# Mutating a minibinder against an immunity 42 family protein

The target is an immunity 42 family protein from Bacteroidales, or possibly one domain of it. Its site is a largely hydrophobic set of strands bordered by loops and a short helical stretch. Every structure and binding outcome here is a computed prediction, not a measurement.

Target sequence: MIIGDPYKFAIIIEFVPDWNTQNSWRNGIILFSINGNLLCDEIRTSTLNVDLHELINNMKRIESDVPISTLIYNMDKHSAFKEMYNTSFPSDINTPNNYIYRVSTTELEDDGYYIFAVANNDSFRILGGKMKMPTMECDNIVEVFLSRCYLSHFLEKLICSAEV

Starting binder, 65 residues: SRRSPSTRALQRMIRFLVGILREANPDPSDEERALRAALLEEPEDVEEALRRFQRVLDAHRRRRQ

The predicted pose of the binder on its target:
């Protein structure tokens, strides 16, 4: 099942209840697509119900507490991605995490992929890419610009799909 | 069917991902055309489906490069 447009912002999901990993809580696959690019290097099982709820919560926050920053919105994509990463996951142990820009789920981030959103008025800039550790090099940064209407429709379909 | 629900779910995912490849490049080389056709065949078991799923992910990665 596909939610959204893979050439904009989308997820591709399948429930796999009898997956041979003996993990009843690992019951599916989720792939993220931004601007026609899959944010996935290898197969892994996912806790699909948890991933969908985490994504719903992130998208709801972005819609209700819009992450407005004209400065970040207008940065080049590498600088914008790094800035939002450092806001979300600061290296300084005394700085708390701030998830205002965060879209990606924990399991996607465990694969080294991150997704952020920043807004200017009703236009949302979605960035996705890989953060290589320990070097902190960011690779394969992809982006798309989306309307608020697109995100509202995406969230509506996402909620309907998670209710089963 | 002898196929598990996991095998069917993986095959549905592979079909979606091959569809994306077809839209991105509708005039592939003979080698790529043969790969896409092989990916769409019914797998014998979940292990074959997993191998094909990895192959379609590799094809998507190569398209970006």
């Amino acid at each position: 099942m596909i939610i959204g447009d893979p050439y904009k912002f989308a997820i591709i999901i399948e429930f796999v209840p009898d997956w041979n990993t003996q993990n009843s809580w690992r019951n599916g696959i989720i792939l993220f697509s931004i601007n026609g690019n899959l944010l996935c290097d290898e197969i892994r099982t996912s806790t699909l119900n948890v991933d969908l709820h985490e994504l719903i919560n992130n998208m709801k926050r972005i819609e209700s507490d819009v992450p407005i920053s004209t400065l970040i919105y207008n940065m080049d994509k590498h600088s914008a991605f790094k800035e939002m990463y450092n806001t979300s996951f600061p290296s300084d142990i005394n700085t708390p995490n701030n998830y205002i820009y965060r879209v990606s789920t924990t399991e996607l981030e465990d694969d080294g992929y991150y997704i952020f959103a920043v807004a200017n008025n009703d236009s949302f800039r979605i960035l996705g890419g890989k953060m290589k550790m320990p070097t902190m090099e960011c690779d394969n940064i992809v982006e798309v610009f989306l309307s608020r209407c697109y995100l509202s429709h995406f969230l509506e379909k996402l909620i309907c799909s998670a209710e089963v | 069917s002898r196929r598990s629900p996991s095998t069917r779910a993986l095959q549905r995912m592979i079909r979606f991902l091959v569809g994306i490849l077809r839209e991105a490049n509708p005039d592939p080389s003979d080698e790529e055309r043969a790969l896409r056709a092989a990916l769409l065949e019914e797998p014998e078991d979940v292990e074959e489906a997993l191998r094909r799923f990895q192959r379609v992910l590799d094809a998507h990665r190569r398209r970006r490069q």

The binder's first helix lies across the target's I2, I12, E14 and L31. Its third helix runs from the target's W19 past I43 to L38. Each round mutates the running best, which begins as this design.

## Round 1: R15N, L17A and E23R

In the binder's first helix, R15 has no lasting target contact, L17 rests on the target's L31 and L38, and E23 grazes its Y7. How does predicted binding shift with R15N, L17A and E23R?

It shifts upward, and all three are carried forward. R23 lies against Y7, A17 only brushes L31 and L38, and N15 stays clear. The binder's I20 and L21 now reach L38, though its R12 loses a salt bridge to the target's E14. A smaller residue 17 may let the helix settle, but no single mutation can be credited.

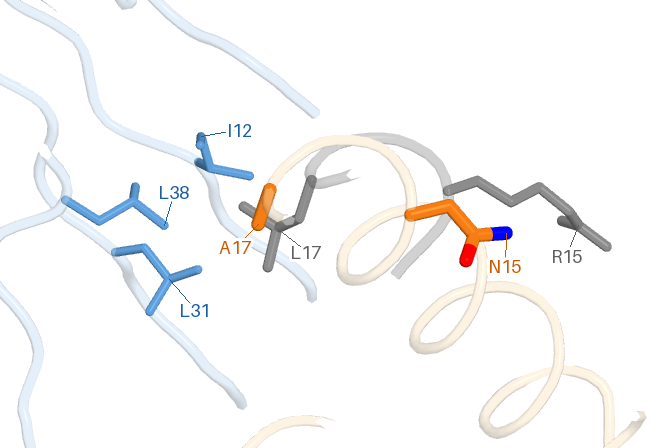
L17A and R15N near the target's I12, L31 and L38, with old side chains gray, new ones orange and target residues blue. Throughout, dashed lines are the polar contacts of just the one model drawn; a bond that most other predictions lack is treated as absent in the text.

## Round 2: E47V

The binder's E47, in the third helix, grazes the target's W19. Were it valine, how would the binder fare?

Far worse, by prediction, with no reliable placement on the target. So slight a contact does not explain this, although valine is less polar and a poorer helix former.

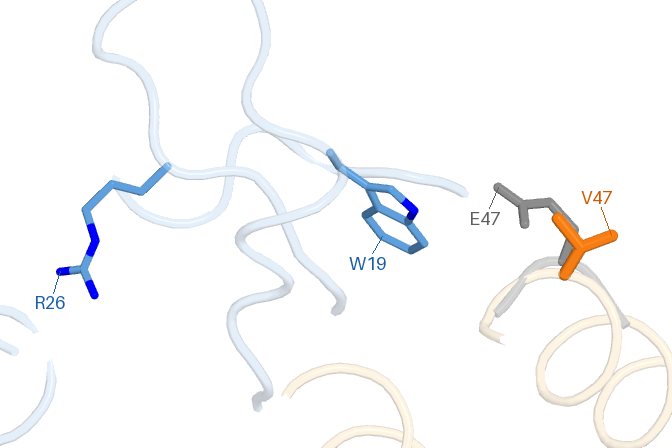
E47V with the target's W19 and R26.

## Round 3: F16I

The binder's F16 sits against the target's I2, P6 and I12. Is F16I predicted to be better, worse or the same?

About the same, so F16 stays. Isoleucine keeps only the I12 contact, suggesting that the ring's wider reach is dispensable.

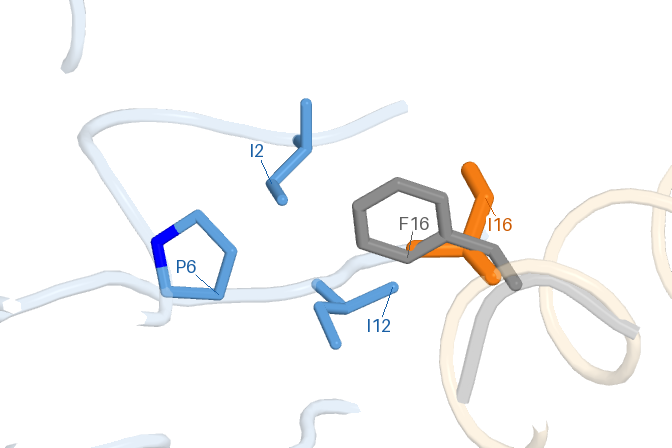
F16I with the target's I2, P6 and I12.

## Round 4: M13S

The binder's M13 lies among the target's I12, E14, I29 and L31. Does M13S make a better or a worse binder?

A better one in the prediction, and S13 is kept. Serine hydrogen-bonds to the target's E14 and M1 backbone. The binder's L10 also reaches E14, and its E47 bonds to the target's W19. A small hydroxyl probably satisfies polar groups that methionine could not.

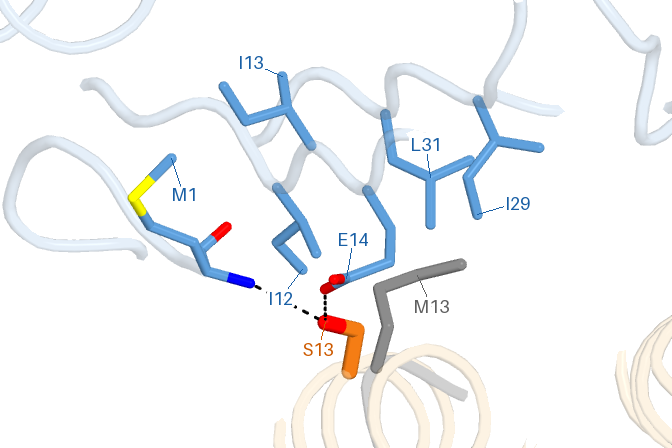
M13S with the target's M1, I12, E14, I29 and L31.

## Round 5: E47D

The binder's E47 now hydrogen-bonds to the target's W19. Is E47D predicted to be the better binder?

No, it is comparable, and E47 stays. The shorter aspartate hardly reaches W19, so that bond appears to matter little.

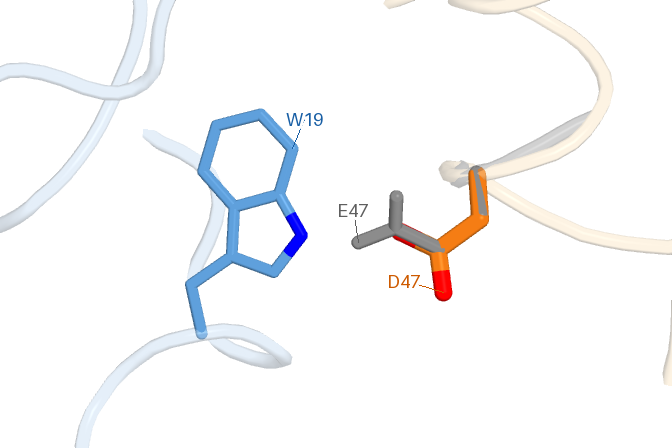
E47D with the target's W19.

## Round 6: S6R, A17R and L21Q

In the first helix, S6 grazes the target's P17 and D18, A17 brushes its I12, L31 and L38, and L21 rests on L38. Where does a variant with S6R, A17R and L21Q land?

Far below the running best, with no dependable complex predicted. Arginine at 17 may crowd a hydrophobic patch, and glutamine may suit L38 poorly, but their effects cannot be separated from S6R.

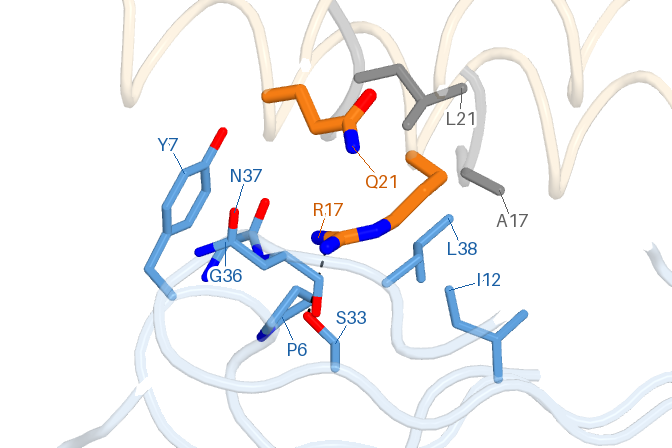
A17R and L21Q with target residues including P6, Y7, I12 and L38.

## Round 7: L21P, E47K and R61Q

The binder's L21 touches the target's L38, E47 bonds to its W19, and R61 lies against its D41. How does binding shift with L21P, E47K and R61Q?

Sharply downward in the prediction, which settles on no clear arrangement. Proline can disrupt a helix, lysine reverses a charge, and glutamine removes a positive charge beside D41. Any could contribute.

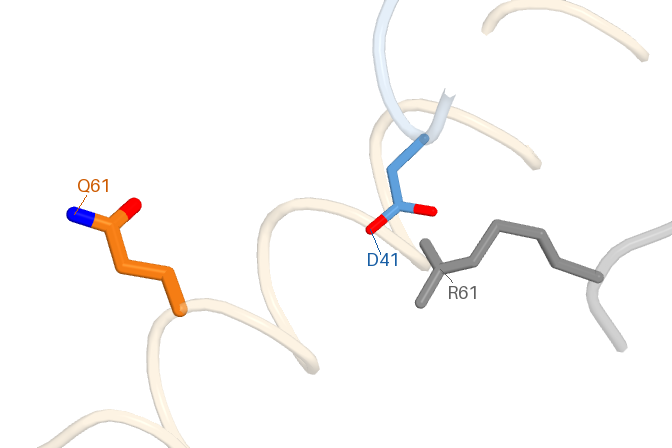
R61Q with the target's D41, the variant laid onto the earlier design's pose.

## Round 8: R23K

The binder's R23 leans on the target's Y7. Were it lysine, how would the binder fare?

It is predicted to be on par, so R23 remains. Lysine also lies against Y7, and either long, positive side chain seems to suit the ring.

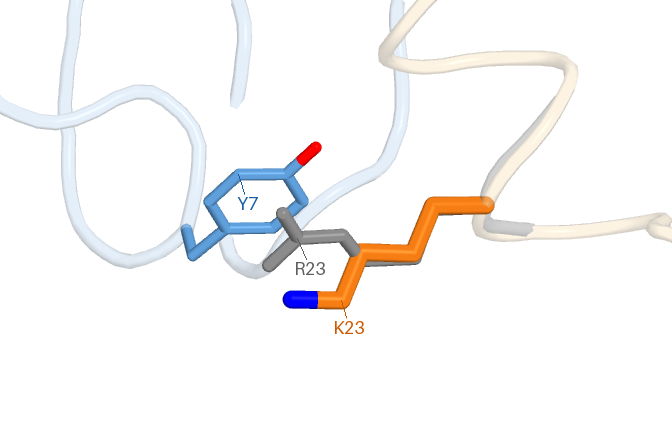
R23K with the target's Y7.

## Round 9: R64E

Near the binder's C-terminus, R64 skims the target's N140. Is R64E better, worse or the same?

The prediction is about the same, and R64 stays. Glutamate makes no lasting contact, while the binder's R61 gains hydrogen bonds to the backbone of the target's L38 and C40. Position 64 is probably too peripheral for its charge to matter.

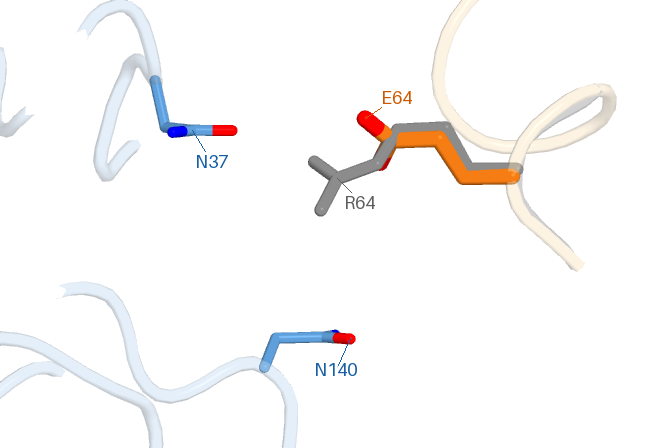
R64E with the target's N37 and N140.

## Round 10: S6Q, S13K and L50Y

The binder's S6 grazes the target's P17 and D18, S13 bonds to its M1 and E14, and L50 rests on its W19. Do S6Q, S13K and L50Y make a better or a worse binder?

A much worse one, as modelled, without a trustworthy docking position. Lysine may be too long for the space serine fills, but all three side chains grow, so the cause remains open.

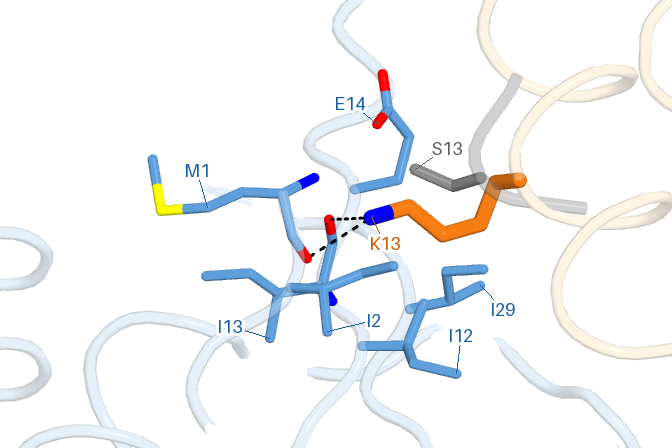
S13K with target residues including M1, I12, E14 and I29.

## Round 11: Q54N

In the third helix, Q54 hydrogen-bonds to the backbone of the target's D41 and I43. Is Q54N predicted to be the better binder?

No, it is comparable, and Q54 stays. Asparagine keeps the I43 bond and touches the target's E42 and I43, while the binder's L57 shifts from I43 to C40 and D41. A shorter amide apparently serves this loop too.

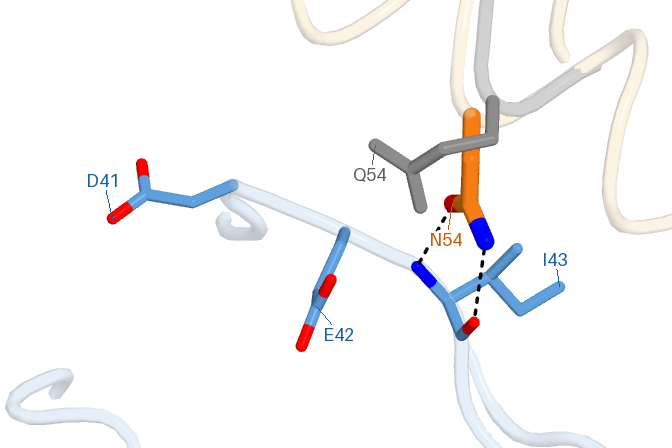
Q54N with the target's D41, E42 and I43.

## Round 12: S13L

The binder's S13 hydrogen-bonds to the target's E14 and M1 backbone. Where does S13L land?

Far below the running best in predicted binding. Leucine touches the target's I12, I13, E14 and I29, but the serine's bonds vanish and the binder's L10 leaves E14. As with methionine, hydrophobic bulk seems a poor substitute for a small polar group here.

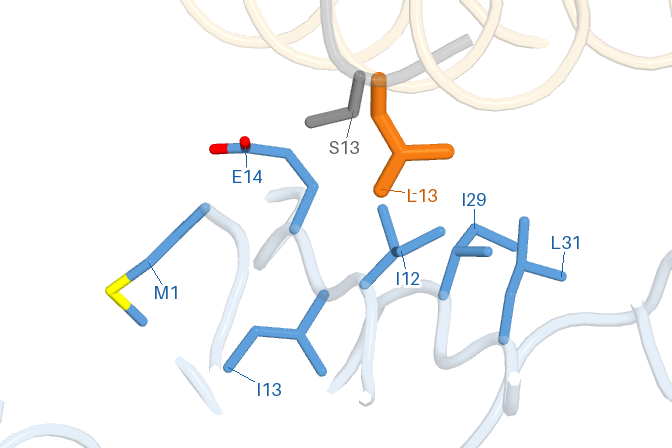
S13L with the target's M1, I12, I13, E14 and I29.

## Round 13: F53L

In the third helix, F53 rests on the target's L31 and I43. How does binding shift with F53L?

The predicted shift is steeply downward. Leucine keeps I43 but loses L31, and the binder's E47 loses its bond to the target's W19. The ring is probably needed to span this hydrophobic patch.

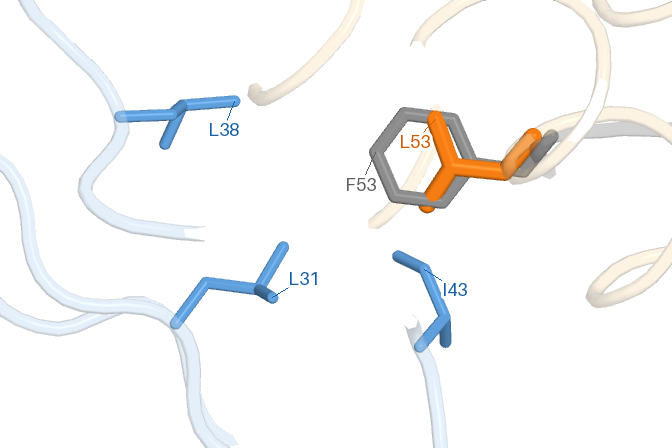
F53L with the target's L31, L38 and I43.

## Round 14: Q54R

The binder's Q54 bonds to the backbone of the target's D41 and I43. Were it arginine, how would the binder fare?

Worse, the prediction says. Arginine keeps the I43 bond and loses the D41 bond, but so did asparagine, without penalty. The likelier cause is arginine's size or charge, despite the acidic residues nearby.

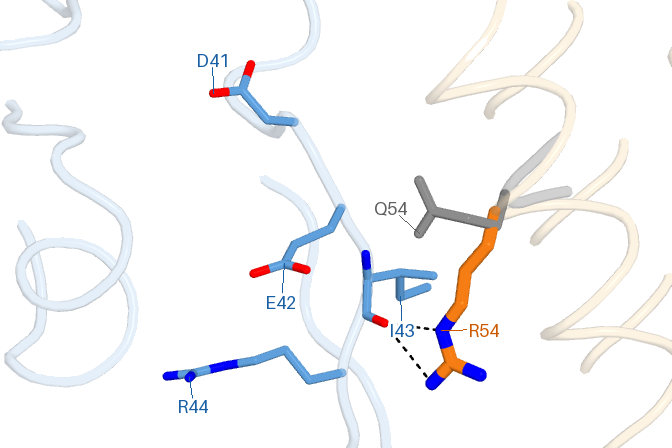
Q54R with the target's D41, E42, I43 and R44.

## Round 15: E47N

The binder's E47 hydrogen-bonds to the target's W19. Is E47N better, worse or the same?

Predicted binding is about the same, so E47 stays. Asparagine only skims W19. Together with the aspartate and valine results, this suggests that polarity matters more here than the bond or a negative charge.

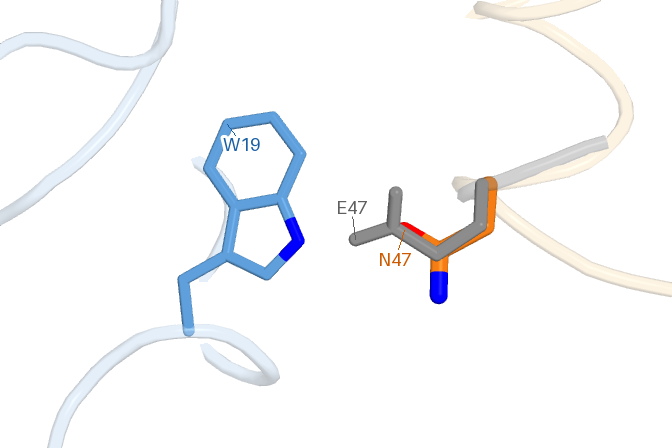
E47N with the target's W19.

## Round 16: I14F

The binder's I14, in the first helix, makes no lasting target contact. Does I14F make a better or a worse binder?

A better one by prediction, and F14 is carried forward. The ring reaches the target's I29 and I43, and the binder's L10 gains contact with its V16. Phenylalanine probably covers hydrophobic surface beyond isoleucine's reach.

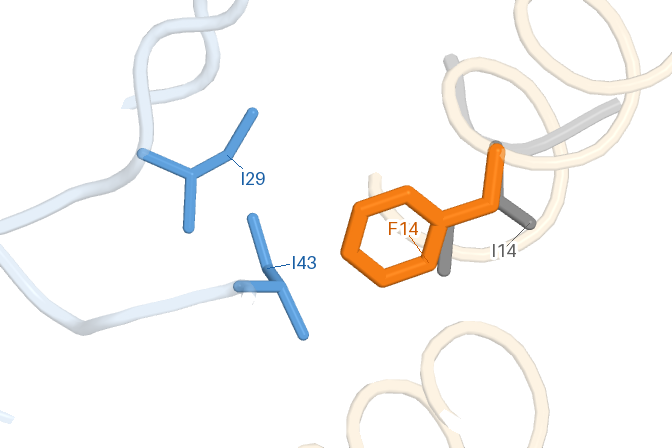
I14F with the target's I29 and I43.

## Round 17: V46S

In the third helix, V46 touches the target's V16 and W19. Is V46S predicted to be the better binder?

No, it is comparable, and V46 stays. Serine loses V16 but still touches W19 and hydrogen-bonds to it, perhaps an even trade.

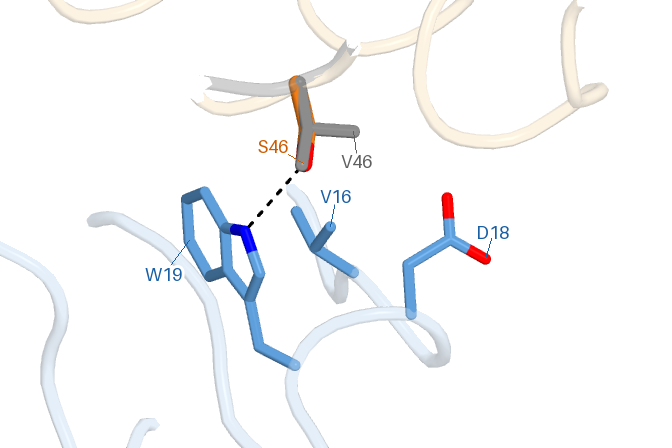
V46S with the target's V16, D18 and W19.

## The final design

The overall best comes from round 16 and carries M13S, I14F, R15N, L17A and E23R. It is predicted to bind far better than the start, with a confidently modelled interface.

Final sequence: SRRSPSTRALQRSFNFAVGILRRANPDPSDEERALRAALLEEPEDVEEALRRFQRVLDAHRRRRQ

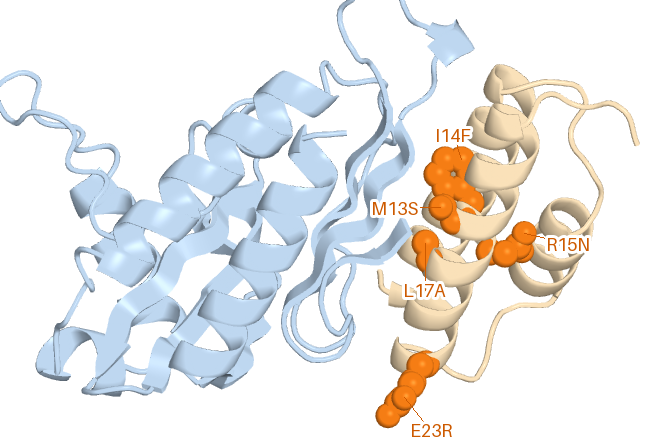
The final complex, with the target pale blue, the binder pale orange and side chains that differ from the start as orange spheres.

## What this target wants from a binder

The predictions favor aromatic rings at binder positions 14 and 53, covering the target's I29, L31 and I43. They favor a small hydrogen-bonding residue at binder position 13, facing the target's E14 and M1 backbone, and an amide at 54 for the backbone around the target's I43.

The binder's L10, F16, I20, L21, L50 and L57 supply the surrounding hydrophobic contact, with isoleucine also accepted at 16. Binder position 23 takes arginine or lysine against the target's Y7. Near the target's W19, binder position 46 takes valine or serine, and 47 takes glutamate, aspartate or asparagine. Position 64 tolerates either charge.

The predictions argue against hydrophobic bulk at binder position 13, valine at 47, leucine at 53 and arginine at 54. Lysine at 13, arginine at 17 and proline at 21 also look risky, though each appeared only alongside other mutations.